User: My target is a helix-turn-helix transcriptional regulator from Actinomycetes, possibly just one domain, and my binder is a nanobody.

Target: MTIEPASGRHLVGILLAAYGLTAREREICLEVMTGHSTAAIADRLSISPHTVQDHLKAAFTKVGVRSRGELVATLRPDDPTAKP

Starting binder: DVQLVESGGGLVQAGGSLRLSCAASGFTFGNYVMYWGRQAPGKGREWVSGINFNGSETAYASSVKGRFTISRDNAKNTLYLQMNNLKPEDTALYYCVKAPNSRSDPNSRDRFKRYWGQGTQVTVSS

Where is the site?

Expert: It spans the target's helical stretches around Leu11 to Tyr19, Phe60 to Val63 and Glu70 to Leu75, plus neighbouring loops. Numbering runs sequentially along each chain, not by an antibody scheme. Every structure and binding effect here is computed, not measured.

User: Does Asn101Leu, in the binder's CDR3, improve affinity?

Expert: No, predicted affinity drops. Asn101 only grazes the target's Tyr19, yet the leucine variant cannot be placed reliably. So faint a contact doesn't explain the loss.

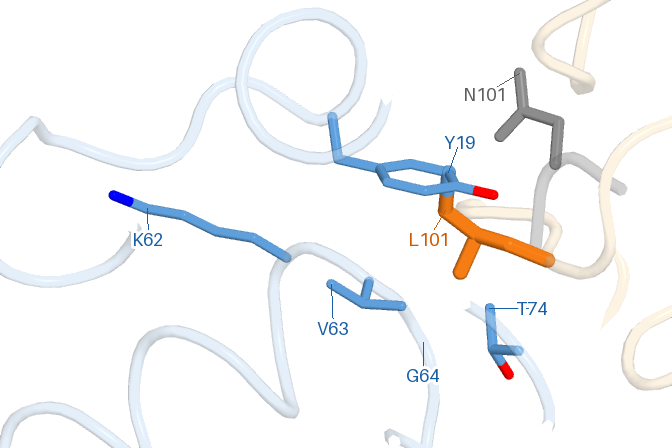
Asn101Leu near target Tyr19, Val63 and Gly64, with the old side chain gray, the new one orange and target residues blue. The close-ups each come from a single predicted structure, whose polar contacts are dashed; a bond that most other predictions lack is treated as absent in the text.

User: After Arg114Glu in CDR3, how well does the nanobody bind?

Expert: Less well, the predictions suggest. Arg114 forms a salt bridge with target Asp79 and hydrogen-bonds to the backbone of Thr74 and Arg76. Glutamate yields no dependable pose, plausibly because it repels Asp79 and cannot donate those bonds.

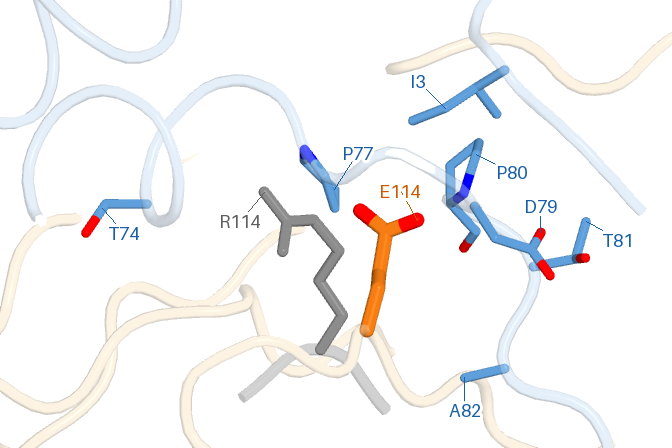
Arg114Glu near target Thr74, Pro77 and Asp79.

User: Assess whether Asn52Gly in CDR2 damages binding.

Expert: It doesn't; predicted binding improves, and this variant becomes the parent for further mutations. Either residue merely brushes target Ile14, but binder Trp47 now packs against His10, Glu57 meets Ala17, and Arg114 hydrogen-bonds to Pro77's backbone. Removing the side chain may let the binder settle closer.

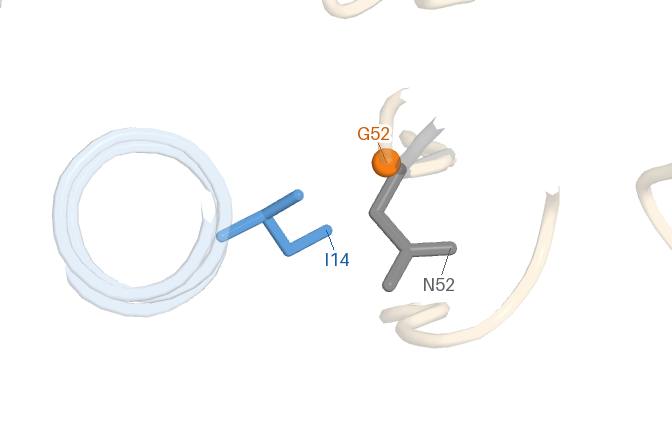
Asn52Gly beside target Ile14.

User: Does Phe112Gln in CDR3 improve affinity?

Expert: No, predicted affinity drops sharply. The ring rests against target Glu70, Ala73 and Thr74, whereas glutamine gives no clear binding mode. A flexible polar group may suit that helix face poorly.

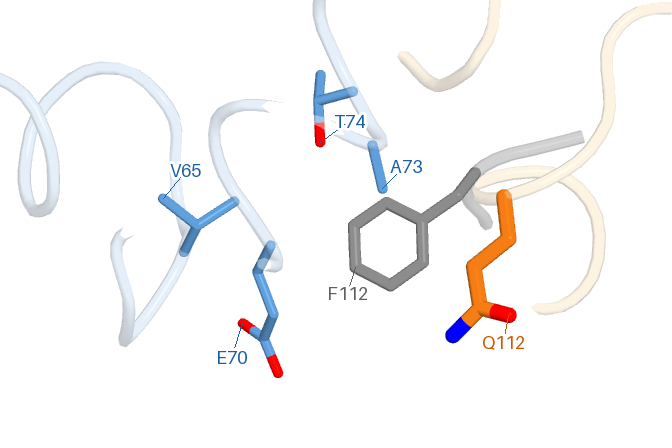
Phe112Gln, overlaid on the parent's pose, with target Glu70, Ala73 and Thr74.

User: After Gly52Ile, how well does it bind?

Expert: It is expected to bind less well. Where glycine skims target Ile14, isoleucine packs against Ala17, and binder Asn101 reaches Leu15. However, binder Trp47, Glu57 and Pro100 lose their packing with His10, Ala17 and Thr74 respectively, suggesting that bulk here displaces other contacts.

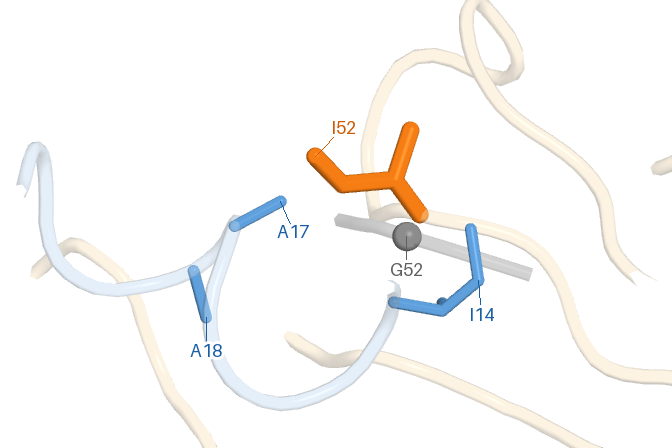
Gly52Ile with target Ile14, Ala17 and Ala18.

User: Assess whether Arg103Glu in CDR3 damages binding.

Expert: It does; modelled binding suffers badly. Arg103 lies against target Tyr19 and hydrogen-bonds to Lys62's backbone. The variant has no convincing pose, perhaps because shorter, negatively charged glutamate cannot donate to a backbone carbonyl.

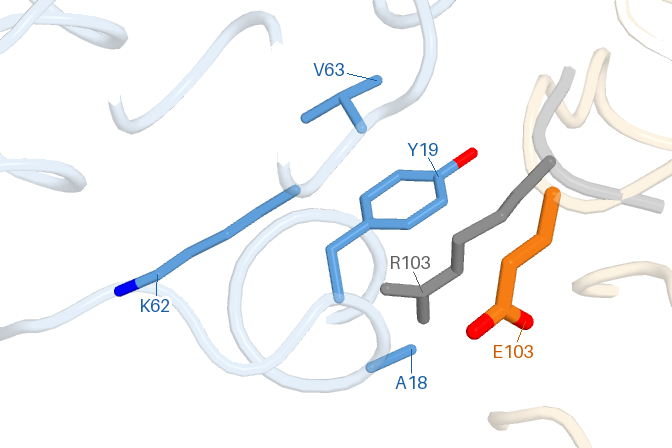
Arg103Glu near target Tyr19 and Lys62.

User: Does Pro100Glu in CDR3 improve affinity?

Expert: No, computed affinity falls steeply. Proline sits against target Thr74, and with glutamate the binder's placement becomes uncertain. Either added charge or lost loop rigidity could be responsible.

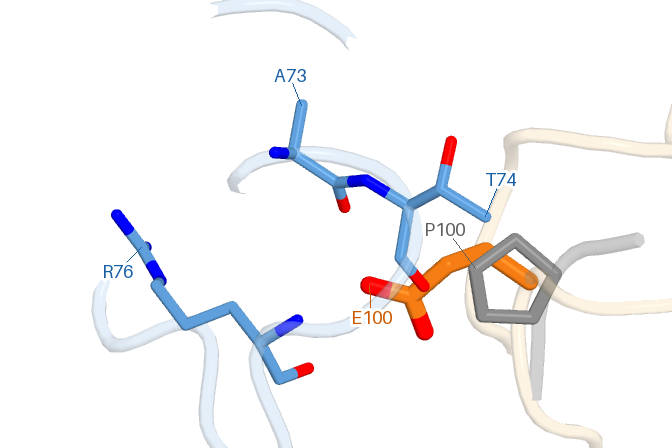
Pro100Glu, overlaid on the parent's pose, with target Ala73, Thr74 and Arg76.

User: After Pro100Trp, how well does it bind?

Expert: Far less well, by prediction. Proline's contact with target Thr74 again gives way to an unresolved pose. Tryptophan is uncharged, so proline's compact shape or backbone constraint seems the likelier requirement.

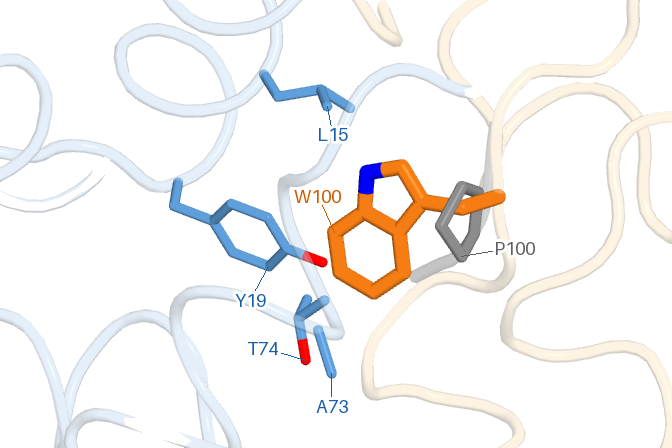
Pro100Trp among target Leu15, Tyr19 and Thr74.

User: Assess whether Ala59Phe in CDR2 damages binding.

Expert: It does; predicted binding suffers. Both side chains pack against target His10 and Ile14, so the ring finds no new partner, while binder Tyr35 loses its hydrogen bond to Pro77's backbone. The extra bulk may nudge the binder aside.

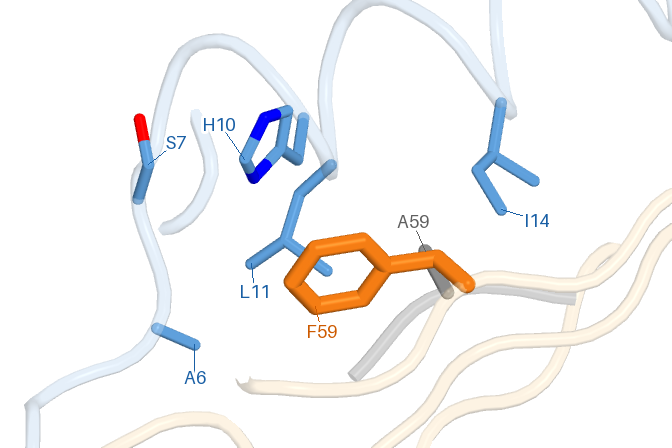
Ala59Phe beside target His10 and Ile14.

User: Does Pro100Asn improve affinity?

Expert: No, predicted affinity drops greatly. No trustworthy arrangement replaces proline's packing against target Thr74. Even a modest, neutral side chain fails, supporting the idea that proline shapes the loop.

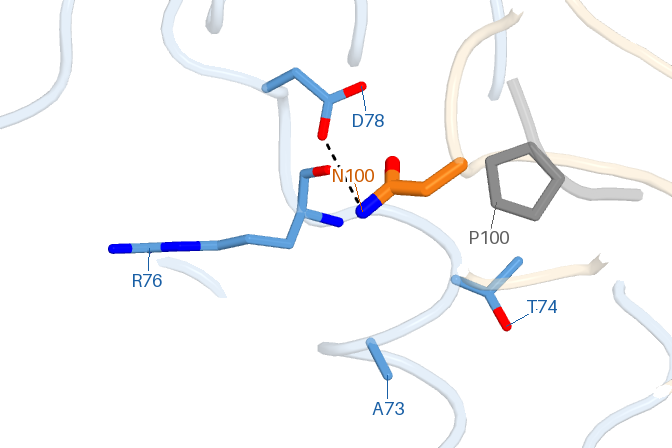
Pro100Asn near target Ala73, Thr74 and Arg76.

User: After Thr58Gly in CDR2, how well does it bind?

Expert: It is predicted to bind less well. Threonine has only a glancing contact with target Ile14, but the glycine variant lacks a settled pose. The contacts offer little explanation; glycine might loosen the backbone.

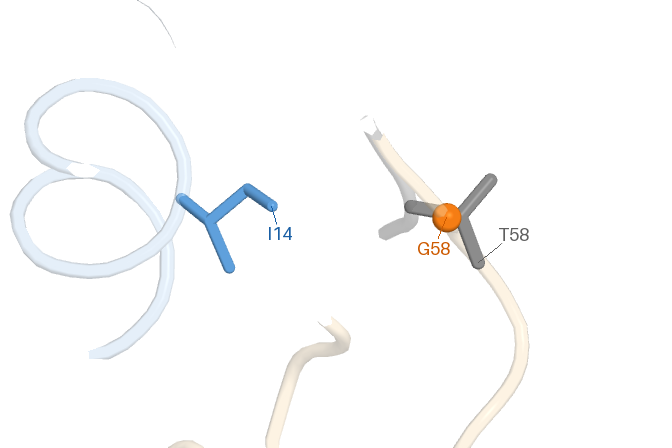
Thr58Gly, overlaid on the parent's pose, with target Ile14.

User: Assess whether Lys113Arg in CDR3 damages binding.

Expert: It does; computed binding suffers severely. Lysine has no consistent target contact, and arginine keeps the charge, yet the complex becomes poorly defined. The contacts don't account for this.

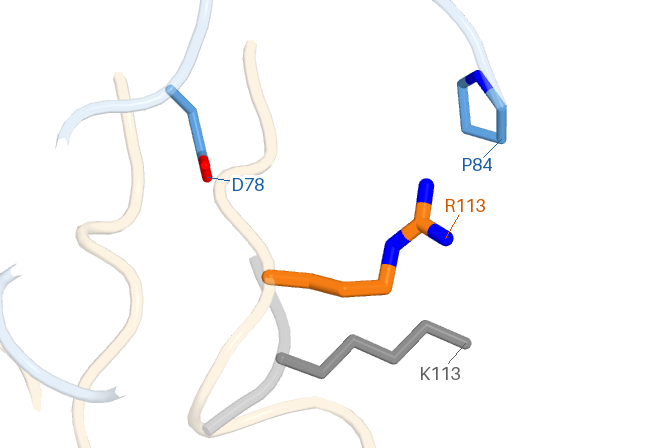
Lys113Arg with target Asp78 and Pro84.

User: Does Tyr35Ile in CDR1 improve affinity?

Expert: Yes, predicted affinity improves, and Tyr35Ile joins Asn52Gly in the parent. Tyrosine packs against target Leu11 and hydrogen-bonds to Pro77's backbone; isoleucine meets Leu15 instead, and the pose shifts. Binder Val33 moves from Leu15 to Ala18 and Tyr19, Phe53 moves from Ala18 to Tyr19, and Trp47 leaves His10. A smaller aliphatic side chain apparently fits this hydrophobic helix better.

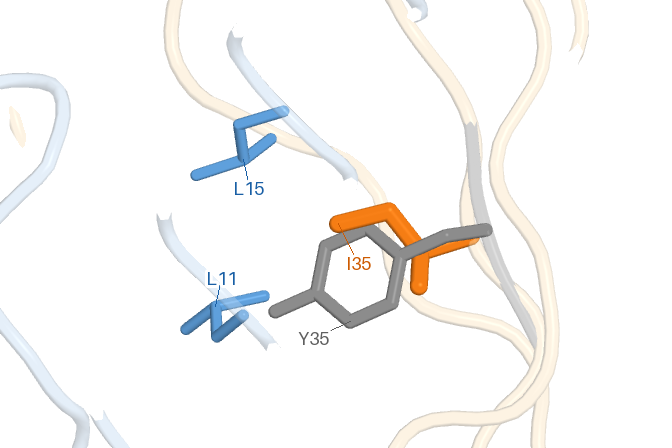
Tyr35Ile with target Leu11 and Leu15, the previous binder overlaid on the new pose.

User: After Gly52Asn, restoring the original residue, how well does it bind?

Expert: Less well, according to the predictions. Asparagine packs against target Ala18, which glycine hardly reaches, but binder Ser102 loses a hydrogen bond to Gly64's backbone. In this pose too, a side chain here seems to cost contacts elsewhere.

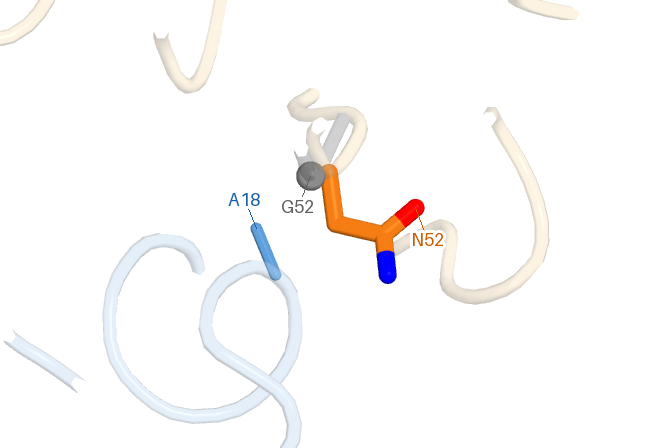
Gly52Asn beside target Ala18.

User: Assess whether Ala99Ile in CDR3 damages binding.

Expert: It doesn't; modelled binding improves, making this the parent. Alanine scarcely reaches target Leu15 and Tyr19, while isoleucine packs against Leu15, probably filling hydrophobic space. Binder Arg45 gains a salt bridge with Asp78, and Phe112's backbone and Arg114 engage target Arg76. In exchange, binder Val33 leaves Ala18, and Pro100 loses its Thr74 packing and backbone hydrogen bond to Tyr19.

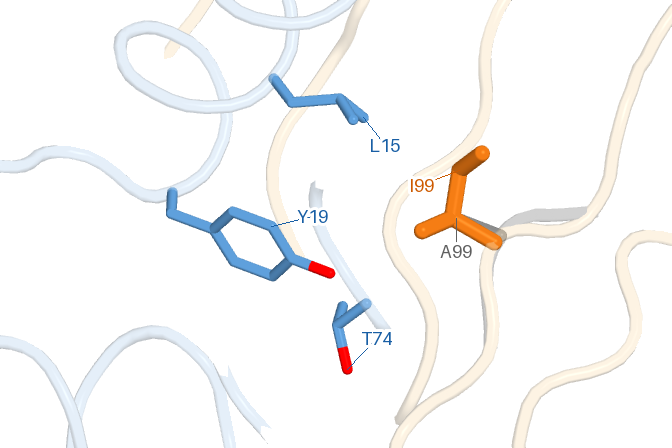
Ala99Ile among target Leu15, Tyr19 and Thr74.

User: Does Phe53Tyr in CDR2 improve affinity?

Expert: Yes, computed affinity improves, and the mutation is carried forward. The ring stays against target Tyr19 and gains hydrogen bonds to the backbone of Lys62 and Val63, presumably through its new hydroxyl. Binder Arg103 also gains packing against Arg66, and Arg111 a salt bridge with Glu70.

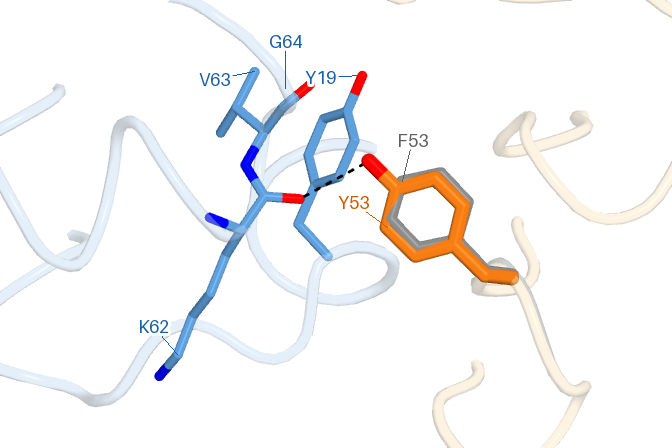
Phe53Tyr with target Tyr19, Lys62 and Val63.

User: After Phe112Gly, how well does it bind?

Expert: About as well as before, by prediction, so the parent keeps phenylalanine. Packing against target Glu70 and Ala73 disappears, but the backbone hydrogen bond to Arg76 survives. Binder Ser102 trades hydrogen bonds to Gly64 and Glu70 for packing against Val65, and Arg111 loses its salt bridge. The ring looks dispensable here, so glutamine's earlier penalty may reflect its polarity or the different parent.

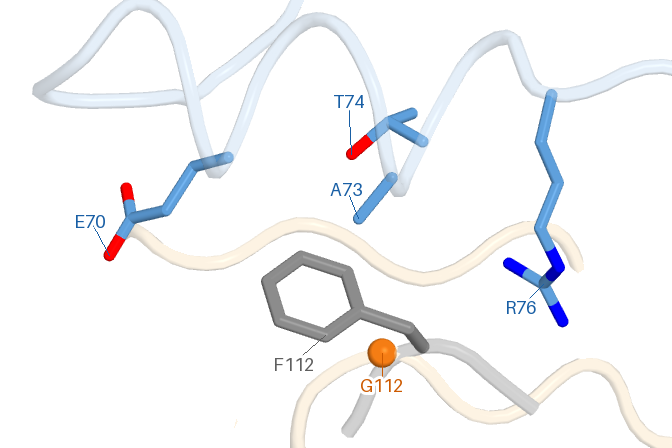
Phe112Gly with target Glu70, Ala73 and Arg76.

User: Assess whether Asn101Gly damages binding.

Expert: It does; predicted binding suffers heavily. Both residues only brush target Val63 and Gly64, with glycine also grazing Tyr19. Binder Val33 and Pro100 regain contacts with Ala18 and Tyr19, but Ser102 swaps its hydrogen bonds to Gly64 and Glu70 for a backbone bond with Val63. Since leucine also fares poorly, asparagine may help position the loop.

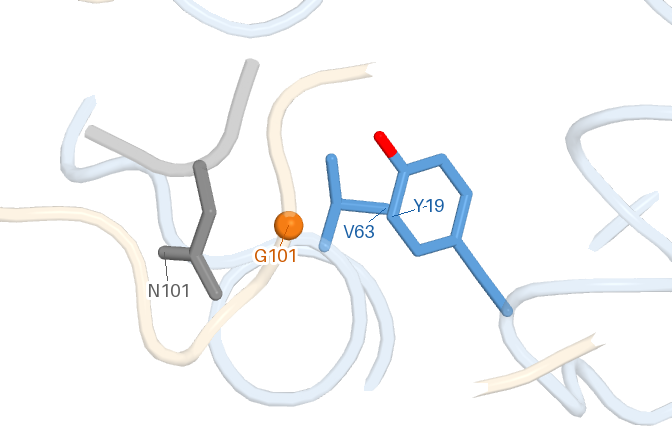
Asn101Gly with target Tyr19 and Val63, the parent overlaid on the new pose.

User: Which design is best overall?

Expert: The one combining Tyr35Ile, Asn52Gly, Phe53Tyr and Ala99Ile. It is predicted to bind far better than the start, with a confidently modelled interface.

Final binder: DVQLVESGGGLVQAGGSLRLSCAASGFTFGNYVMIWGRQAPGKGREWVSGIGYNGSETAYASSVKGRFTISRDNAKNTLYLQMNNLKPEDTALYYCVKIPNSRSDPNSRDRFKRYWGQGTQVTVSS

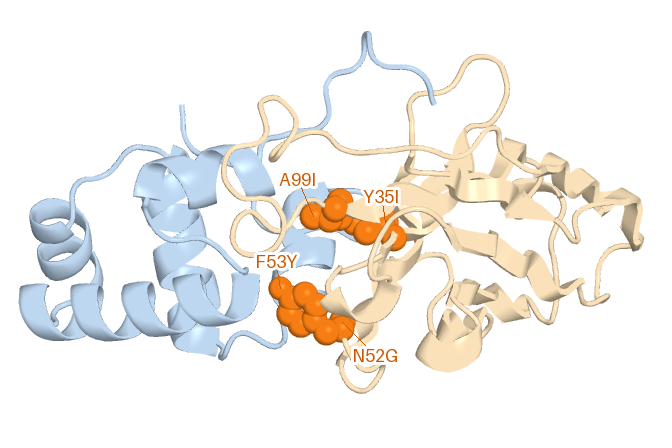
The final complex, with the target pale blue, the binder pale orange and side chains changed from the start as orange spheres.

User: What does this target want from a binder?

Expert: The predictions favor isoleucines at binder positions 35 and 99 against target Leu15, and tyrosine at 53 to pack against Tyr19 while hydrogen-bonding to nearby backbone. They favor glycine at 52, alanine over phenylalanine at 59, and threonine over glycine at 58.

Around that hydrophobic centre, binder Ser102 and Arg103 hold the target's Gly64 loop, Arg111 and framework Arg45 pair with Glu70 and Asp78, and Arg114 bonds to the backbone of Thr74 and Arg76. The predictions disfavor charge reversal at 103 or 114, glutamine at 112, and every tested replacement of Pro100, Asn101 or Lys113, even though those three make little direct contact in the final complex.